The target was the C-CAP/cofactor C-like domain-containing protein from Bilateria.

Target sequence: MPTLSTTASQPPKLVLEGNKWVVEYQHNQPNLKIDETNMKHTVYIYKCTNSTIRIVGKVNSIVLDSCTKVGLQFDSVVSLVEFINCKSTKLQVIDFVPTIQIEKTDGCHIYLSKKSLQTEFITSKSSEMTVNVPFGDGEYREIPVPEQFKTKLNPGEKSLTTVPNESAGV

Starting minibinder sequence: QYFFPLYTPEQLRQLAHGMSEGEFRQFAAELERYLRRHGKDPEASERLIAEVRQAHREGLAARARQ

All structures and outcomes here were predicted computationally, and none was tested by experiment.

## Variant 1: position 14

Changing the binder's glutamine 14 to methionine, in the first helix, strengthened predicted binding. Gln14 had rested against the target's loop residues Asn28 and Pro30 and hydrogen-bonded to the Asn28 backbone. Methionine gave up the bond but kept both neighbours, suggesting that nonpolar packing suited this spot better. This variant replaced the starting design as the reference, the best design so far.

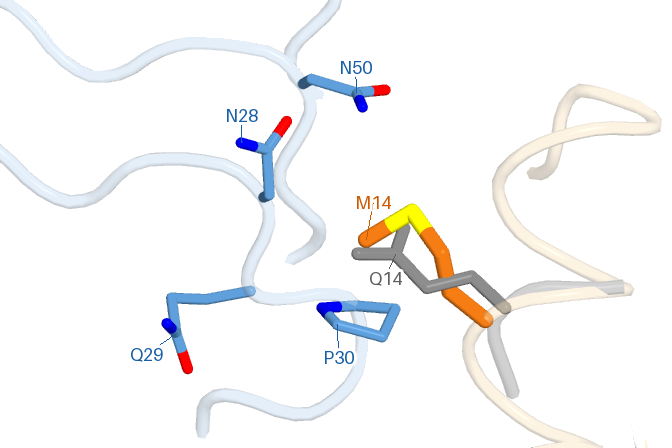
Glutamine 14 to methionine, with the old side chain in gray, the new one in orange and target residues Asn28, Gln29, Pro30 and Asn50 in blue. Dashes in these pictures mark polar contacts in a single prediction; the discussion ignores those that don't recur across predictions.

## Variant 2: position 10

Shortening glutamate 10 to aspartate, also in the first helix, left predicted binding about the same. Both acids hydrogen-bonded to the target's Asn50. Elsewhere, binder Gln11 gained a hydrogen bond to target Thr52, while binder His38 lost its packing against target Glu139. The change was not kept.

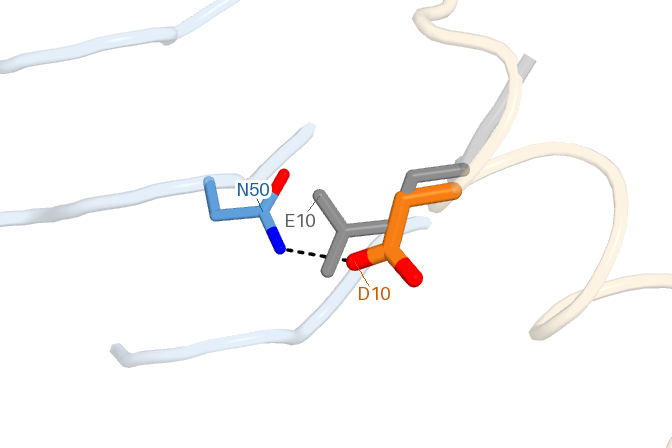
Glutamate 10 to aspartate, beside target Asn50.

## Variant 3: position 8

With threonine 8 changed to proline, the binder ranked higher and became the reference. Threonine had made no lasting target contact, and proline only grazed the target's Asn50. Binder Gln11, however, gained packing against target Pro30 and Ser51 and a hydrogen bond to Thr52, although binder Leu6 and His38 lost some contacts. Proline may have stiffened the loop before the first helix and so helped position Gln11.

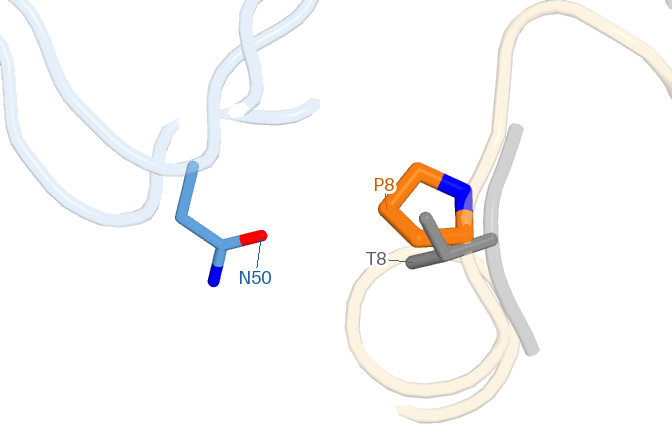
Threonine 8 to proline, beside target Asn50.

## Variant 4: position 7

Changing tyrosine 7 to valine, in the binder's opening loop, made predicted binding much weaker. Tyrosine had lain against Thr52 on a target strand, whereas valine found no stable partner, probably because it was too short. A new contact between binder Leu6 and target Gln73 did not compensate.

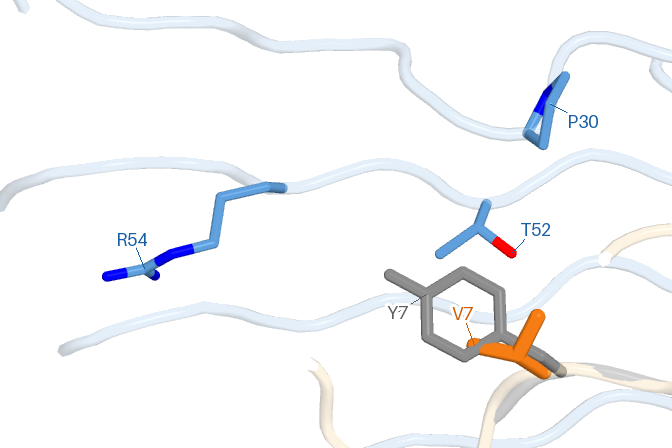
Tyrosine 7 to valine, with target Pro30, Thr52 and Arg54.

## Variant 5: positions 6 and 7

Leucine 6 to glutamine, combined with tyrosine 7 to histidine, ranked far lower. In the reference, Leu6 had packed against the target's strand residues Lys90, Leu91 and Gln92, and Tyr7 against its Thr52. The variant could not be placed reliably on the target. More polar side chains may have undermined that packing, but their separate effects were unknown.

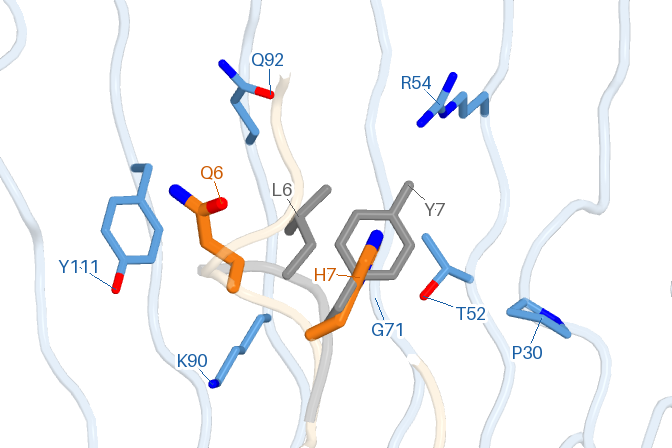
Leucine 6 to glutamine and tyrosine 7 to histidine, overlaid on the reference pose, with target residues including Thr52, Lys90 and Gln92.

## Variant 6: positions 2 and 3

A binder carrying tyrosine 2 to phenylalanine and phenylalanine 3 to arginine was predicted to bind far worse. Tyr2 had lacked a steady partner, while Phe3 had nestled against the target's Gln92, Tyr111 and Tyr140. No dependable binding arrangement emerged for the variant. Replacing a nonpolar ring with a charge at this aromatic patch was the likelier cause, though neither change was tested alone.

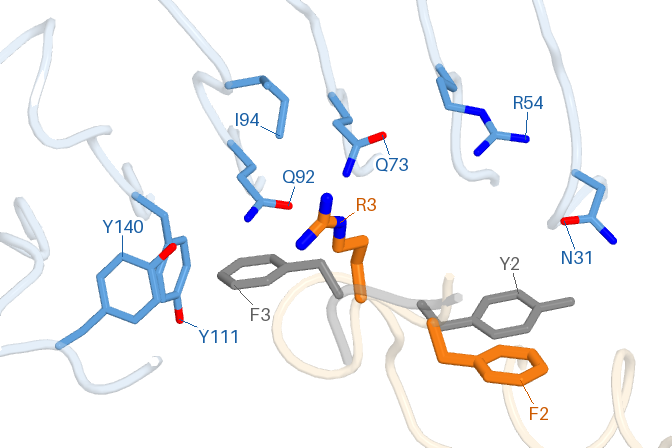
Tyrosine 2 to phenylalanine and phenylalanine 3 to arginine, with target residues including Gln92, Tyr111 and Tyr140.

## Variant 7: positions 2 and 11

Changing tyrosine 2 to methionine and glutamine 11 to isoleucine weakened predicted binding. Position 2 still had no lasting contact. Isoleucine preserved Gln11's packing against target Pro30, Asn50 and Ser51, but its hydrocarbon side chain could not reproduce the hydrogen bonds to Asn50, Thr52 and the Lys69 backbone. That loss plausibly explained the result, although a contribution from position 2 could not be excluded.

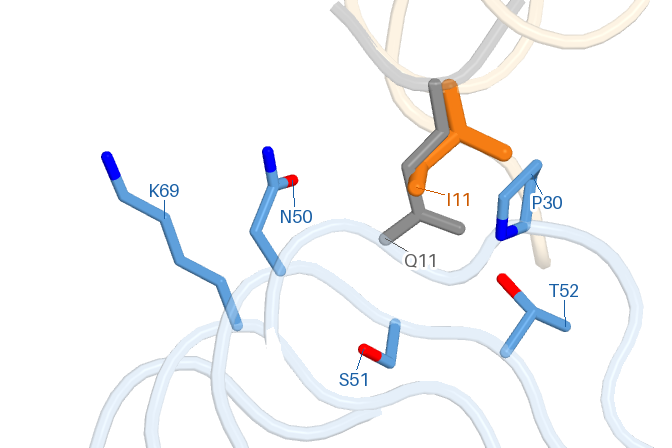
Glutamine 11 to isoleucine, with target Pro30, Asn50, Ser51, Thr52 and Lys69.

## Variant 8: position 6

After leucine 6 was changed to asparagine, the binder was predicted to bind much more weakly. Leucine's packing along target Lys90, Leu91 and Gln92 disappeared. Asparagine instead touched target Gly71, hydrogen-bonded to the Leu72 backbone and used its own backbone to bond with Thr52. Polar groups must give up water to form such bonds, which may be why these failed to replace the nonpolar packing.

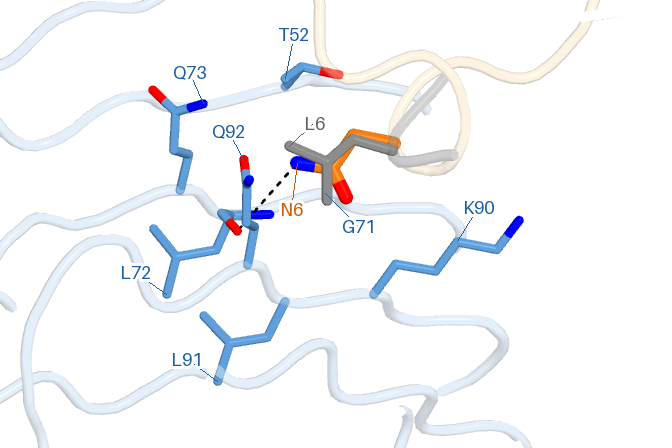
Leucine 6 to asparagine, with target residues including Thr52, Gly71, Leu72 and Lys90.

## Variant 9: position 6

Leucine 6 to isoleucine ranked about level with the reference and was not adopted. Isoleucine stayed against target Lys90 and exchanged Leu91 and Gln92 for Gln73, while binder His38 regained contact with target Glu139. Nonpolar bulk seemed to matter more here than the exact branching.

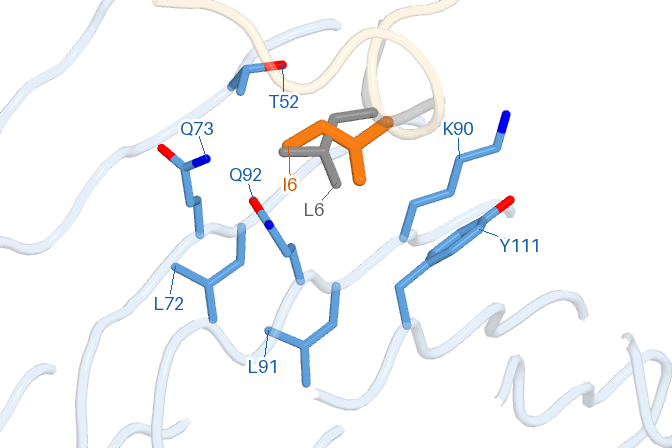
Leucine 6 to isoleucine, with target residues including Gln73, Lys90, Leu91 and Gln92.

## Variant 10: position 17

Changing histidine 17 to arginine, in the first helix, made little difference to predicted binding, and the reference stood. Neither side chain engaged the target consistently. Binder Arg37 lost its hydrogen bond to the backbone of target Asp137, at no evident cost.

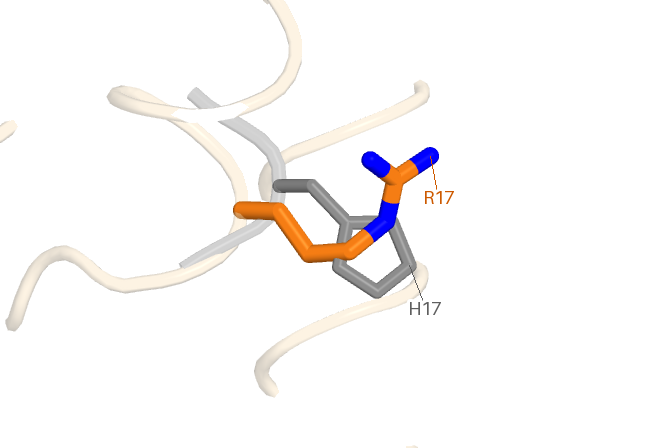
Histidine 17 to arginine, with no target residue near enough to be drawn.

## Variant 11: position 7

With tyrosine 7 changed to phenylalanine, the binder was predicted to bind about equally well. Either ring lay against target Thr52, and binder Leu6 picked up a contact with target Gln73. Taken with the valine result, this suggested that the ring mattered and the hydroxyl was dispensable. The reference kept tyrosine.

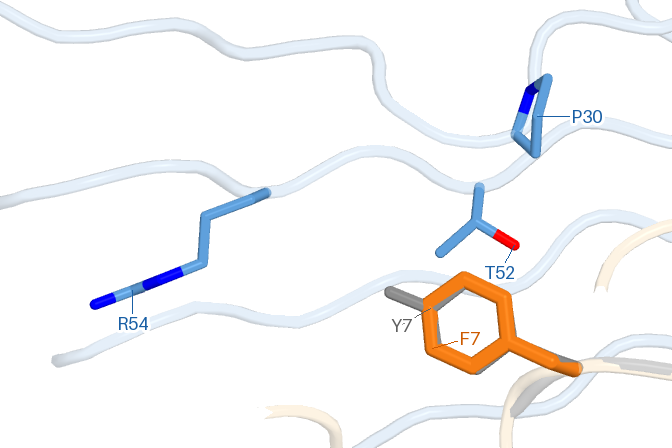
Tyrosine 7 to phenylalanine, with target Pro30, Thr52 and Arg54.

## Variant 12: positions 10 and 38

Glutamate 10 to aspartate, together with histidine 38 to asparagine, gave a binder predicted to bind more tightly. Aspartate retained glutamate's hydrogen bond to target Asn50 and salt bridge with Lys69, and binder Pro8 now packed against that lysine too. In the second helix, His38 had only brushed target Gly138 and Glu139, and asparagine made no persistent contact.

These small differences did not clearly explain the gain. Aspartate alone had been neutral, but that was before Pro8 was present, so neither change could take sole credit. Both entered the new reference.

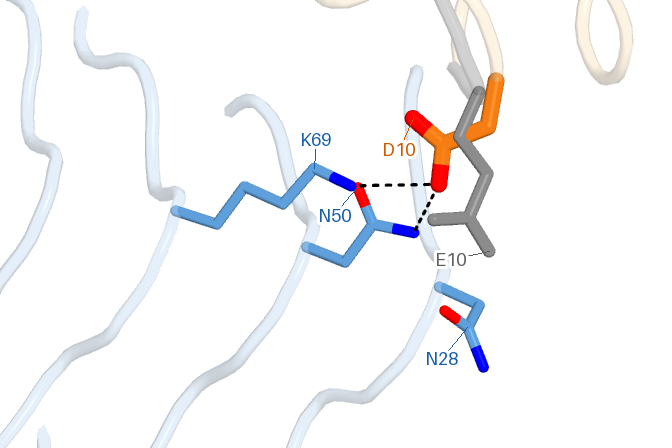
Glutamate 10 to aspartate, with target Asn28, Asn50 and Lys69.

## Variant 13: positions 3 and 7

Changing phenylalanine 3 to glutamate and tyrosine 7 to serine left predicted binding far weaker. The binder sat differently on the target, without the rings that had met target Gln92, Tyr111, Tyr140 and Thr52. The backbone of Glu3 bonded to target Gln73, and Ser7 merely skimmed target Tyr140. Losing both aromatic anchors probably let the binder shift.

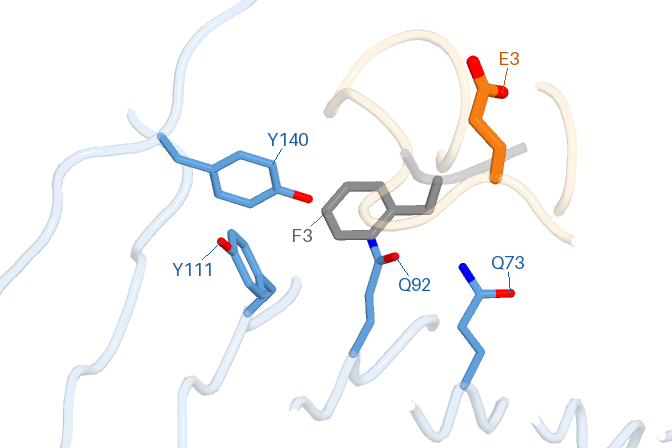
Phenylalanine 3 to glutamate, with target Gln73, Gln92, Tyr111 and Tyr140.

## Variant 14: position 3

Phenylalanine 3 to tyrosine ranked far below the reference. Tyrosine kept the packing against target Gln92, Tyr111 and Tyr140 and even added a hydrogen bond to Tyr140, so the contacts did not account for the drop. One possibility was that accommodating the hydroxyl cost more than its bond returned.

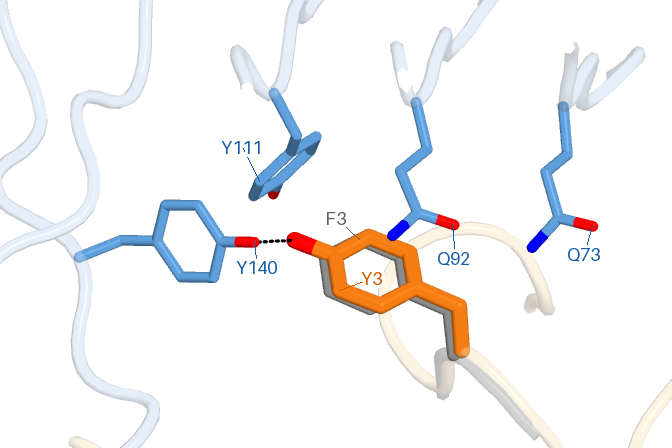
Phenylalanine 3 to tyrosine, with target Gln73, Gln92, Tyr111 and Tyr140.

## Variant 15: positions 3 and 14

With phenylalanine 3 changed to tryptophan and methionine 14 to phenylalanine, the binder was predicted to bind much worse. Tryptophan kept target Gln92 and Tyr140 but lost Tyr111, while Phe14 kept target Pro30 but lost Asn28. Either bulkier side chain may have fitted poorly, and their effects could not be separated.

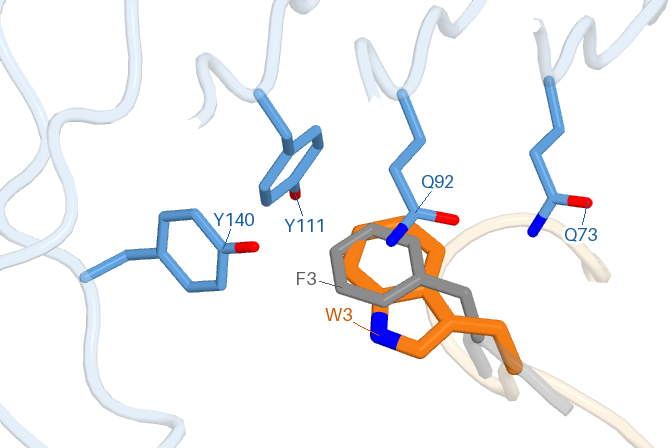
Phenylalanine 3 to tryptophan, with target Gln73, Gln92, Tyr111 and Tyr140.

## Variant 16: positions 6 and 15

Pairing leucine 6 to isoleucine with leucine 15 to histidine greatly weakened predicted binding. Isoleucine again traded target Leu91 and Gln92 for Gln73. In the first helix, histidine kept leucine's contact with target Pro30, bonded to its backbone and also touched Asn31. New polar contacts formed elsewhere, including a salt bridge from binder Lys40 to target Glu142, but binder Pro8 and Asp10 both lost hold of target Lys69. Since an earlier reference had tolerated isoleucine, histidine was the likelier cause.

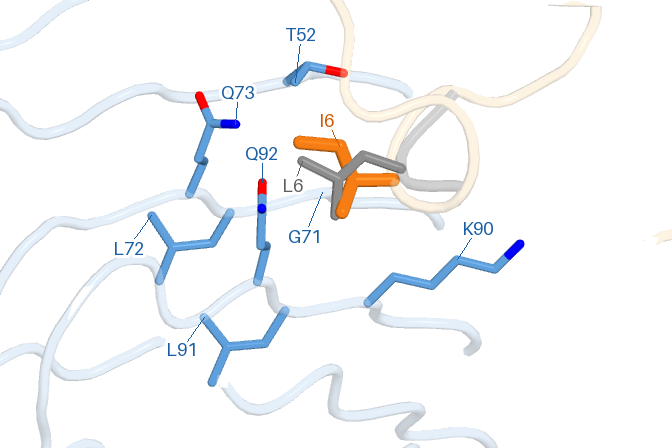
Leucine 6 to isoleucine, with target residues including Thr52, Gln73 and Lys90.

## Variant 17: positions 3 and 10

Changing phenylalanine 3 to asparagine and aspartate 10 back to glutamate produced a variant that ranked much lower. Asparagine touched and hydrogen-bonded to target Gln92 but no longer reached Tyr111 or Tyr140. Glutamate kept the bond to target Asn50, while the salt bridge and Pro8's packing with target Lys69 were lost. The missing ring probably mattered most, though both changes may have contributed.

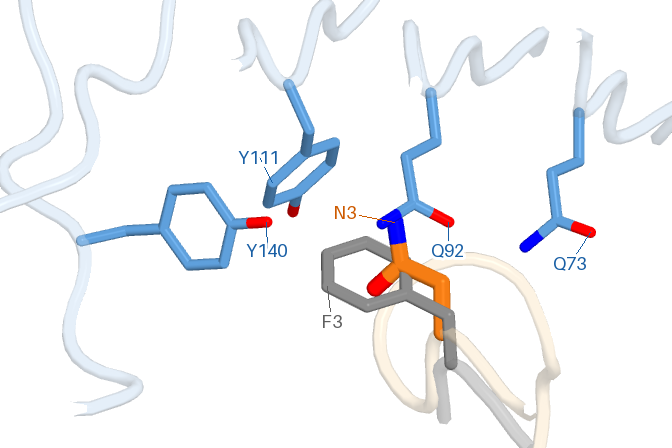
Phenylalanine 3 to asparagine, with target Gln73, Gln92, Tyr111 and Tyr140.

## Variant 18: position 5

When proline 5 was changed to tryptophan, predicted binding was weaker. This loop position kept its backbone hydrogen bond to target Lys90 and its contact with Tyr111, and tryptophan added packing against Gln92 and Tyr140 and a bond to Gln92. Binder Phe3, however, moved from target Tyr111 and Tyr140 to Gln73 and Ile94, and binder Leu6 lost target Thr52. The new ring appeared to compete with Phe3 for the same surface.

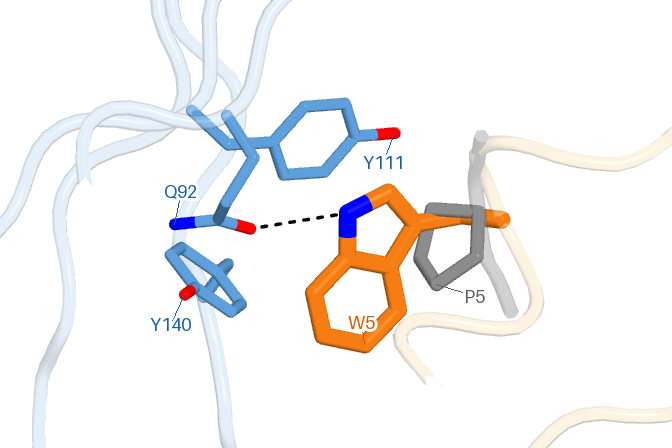
Proline 5 to tryptophan, with target Gln92, Tyr111 and Tyr140.

## The final design and the target's preferences

Variant 12 was the best overall and ranked far higher than the start. It carried threonine 8 to proline, glutamate 10 to aspartate, glutamine 14 to methionine and histidine 38 to asparagine, and its interface was predicted with confidence.

Final sequence: QYFFPLYPPDQLRMLAHGMSEGEFRQFAAELERYLRRNGKDPEASERLIAEVRQAHREGLAARARQ

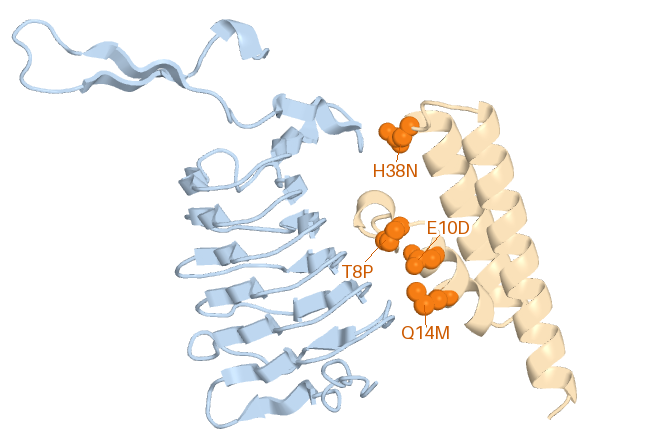
The final complex, with the target in pale blue, the binder in pale orange and the side chains that differ from the start as orange spheres.

The predictions favored an opening loop that laid nonpolar side chains across the target's strands. Position 3 called for phenylalanine against target Gln92, Tyr111 and Tyr140, with the compact Pro5 leaving it room. Position 6 accepted leucine or isoleucine beside target Lys90, and position 7 tyrosine or phenylalanine against target Thr52.

Beyond these, the predictions favored proline at position 8 and a first helix of mixed chemistry: an acid at 10 facing target Asn50 and Lys69, a hydrogen-bonding glutamine at 11, and methionine at 14 and leucine at 15 against target Pro30. The evidence for positions 11 and 15 came only from paired changes, and positions 17 and 38 seemed to need no steady target contact.

The changes to avoid were those that removed the loop's aromatic rings, made its nonpolar anchors polar or crowded Phe3. Even when they brought new hydrogen bonds, such changes weakened predicted binding.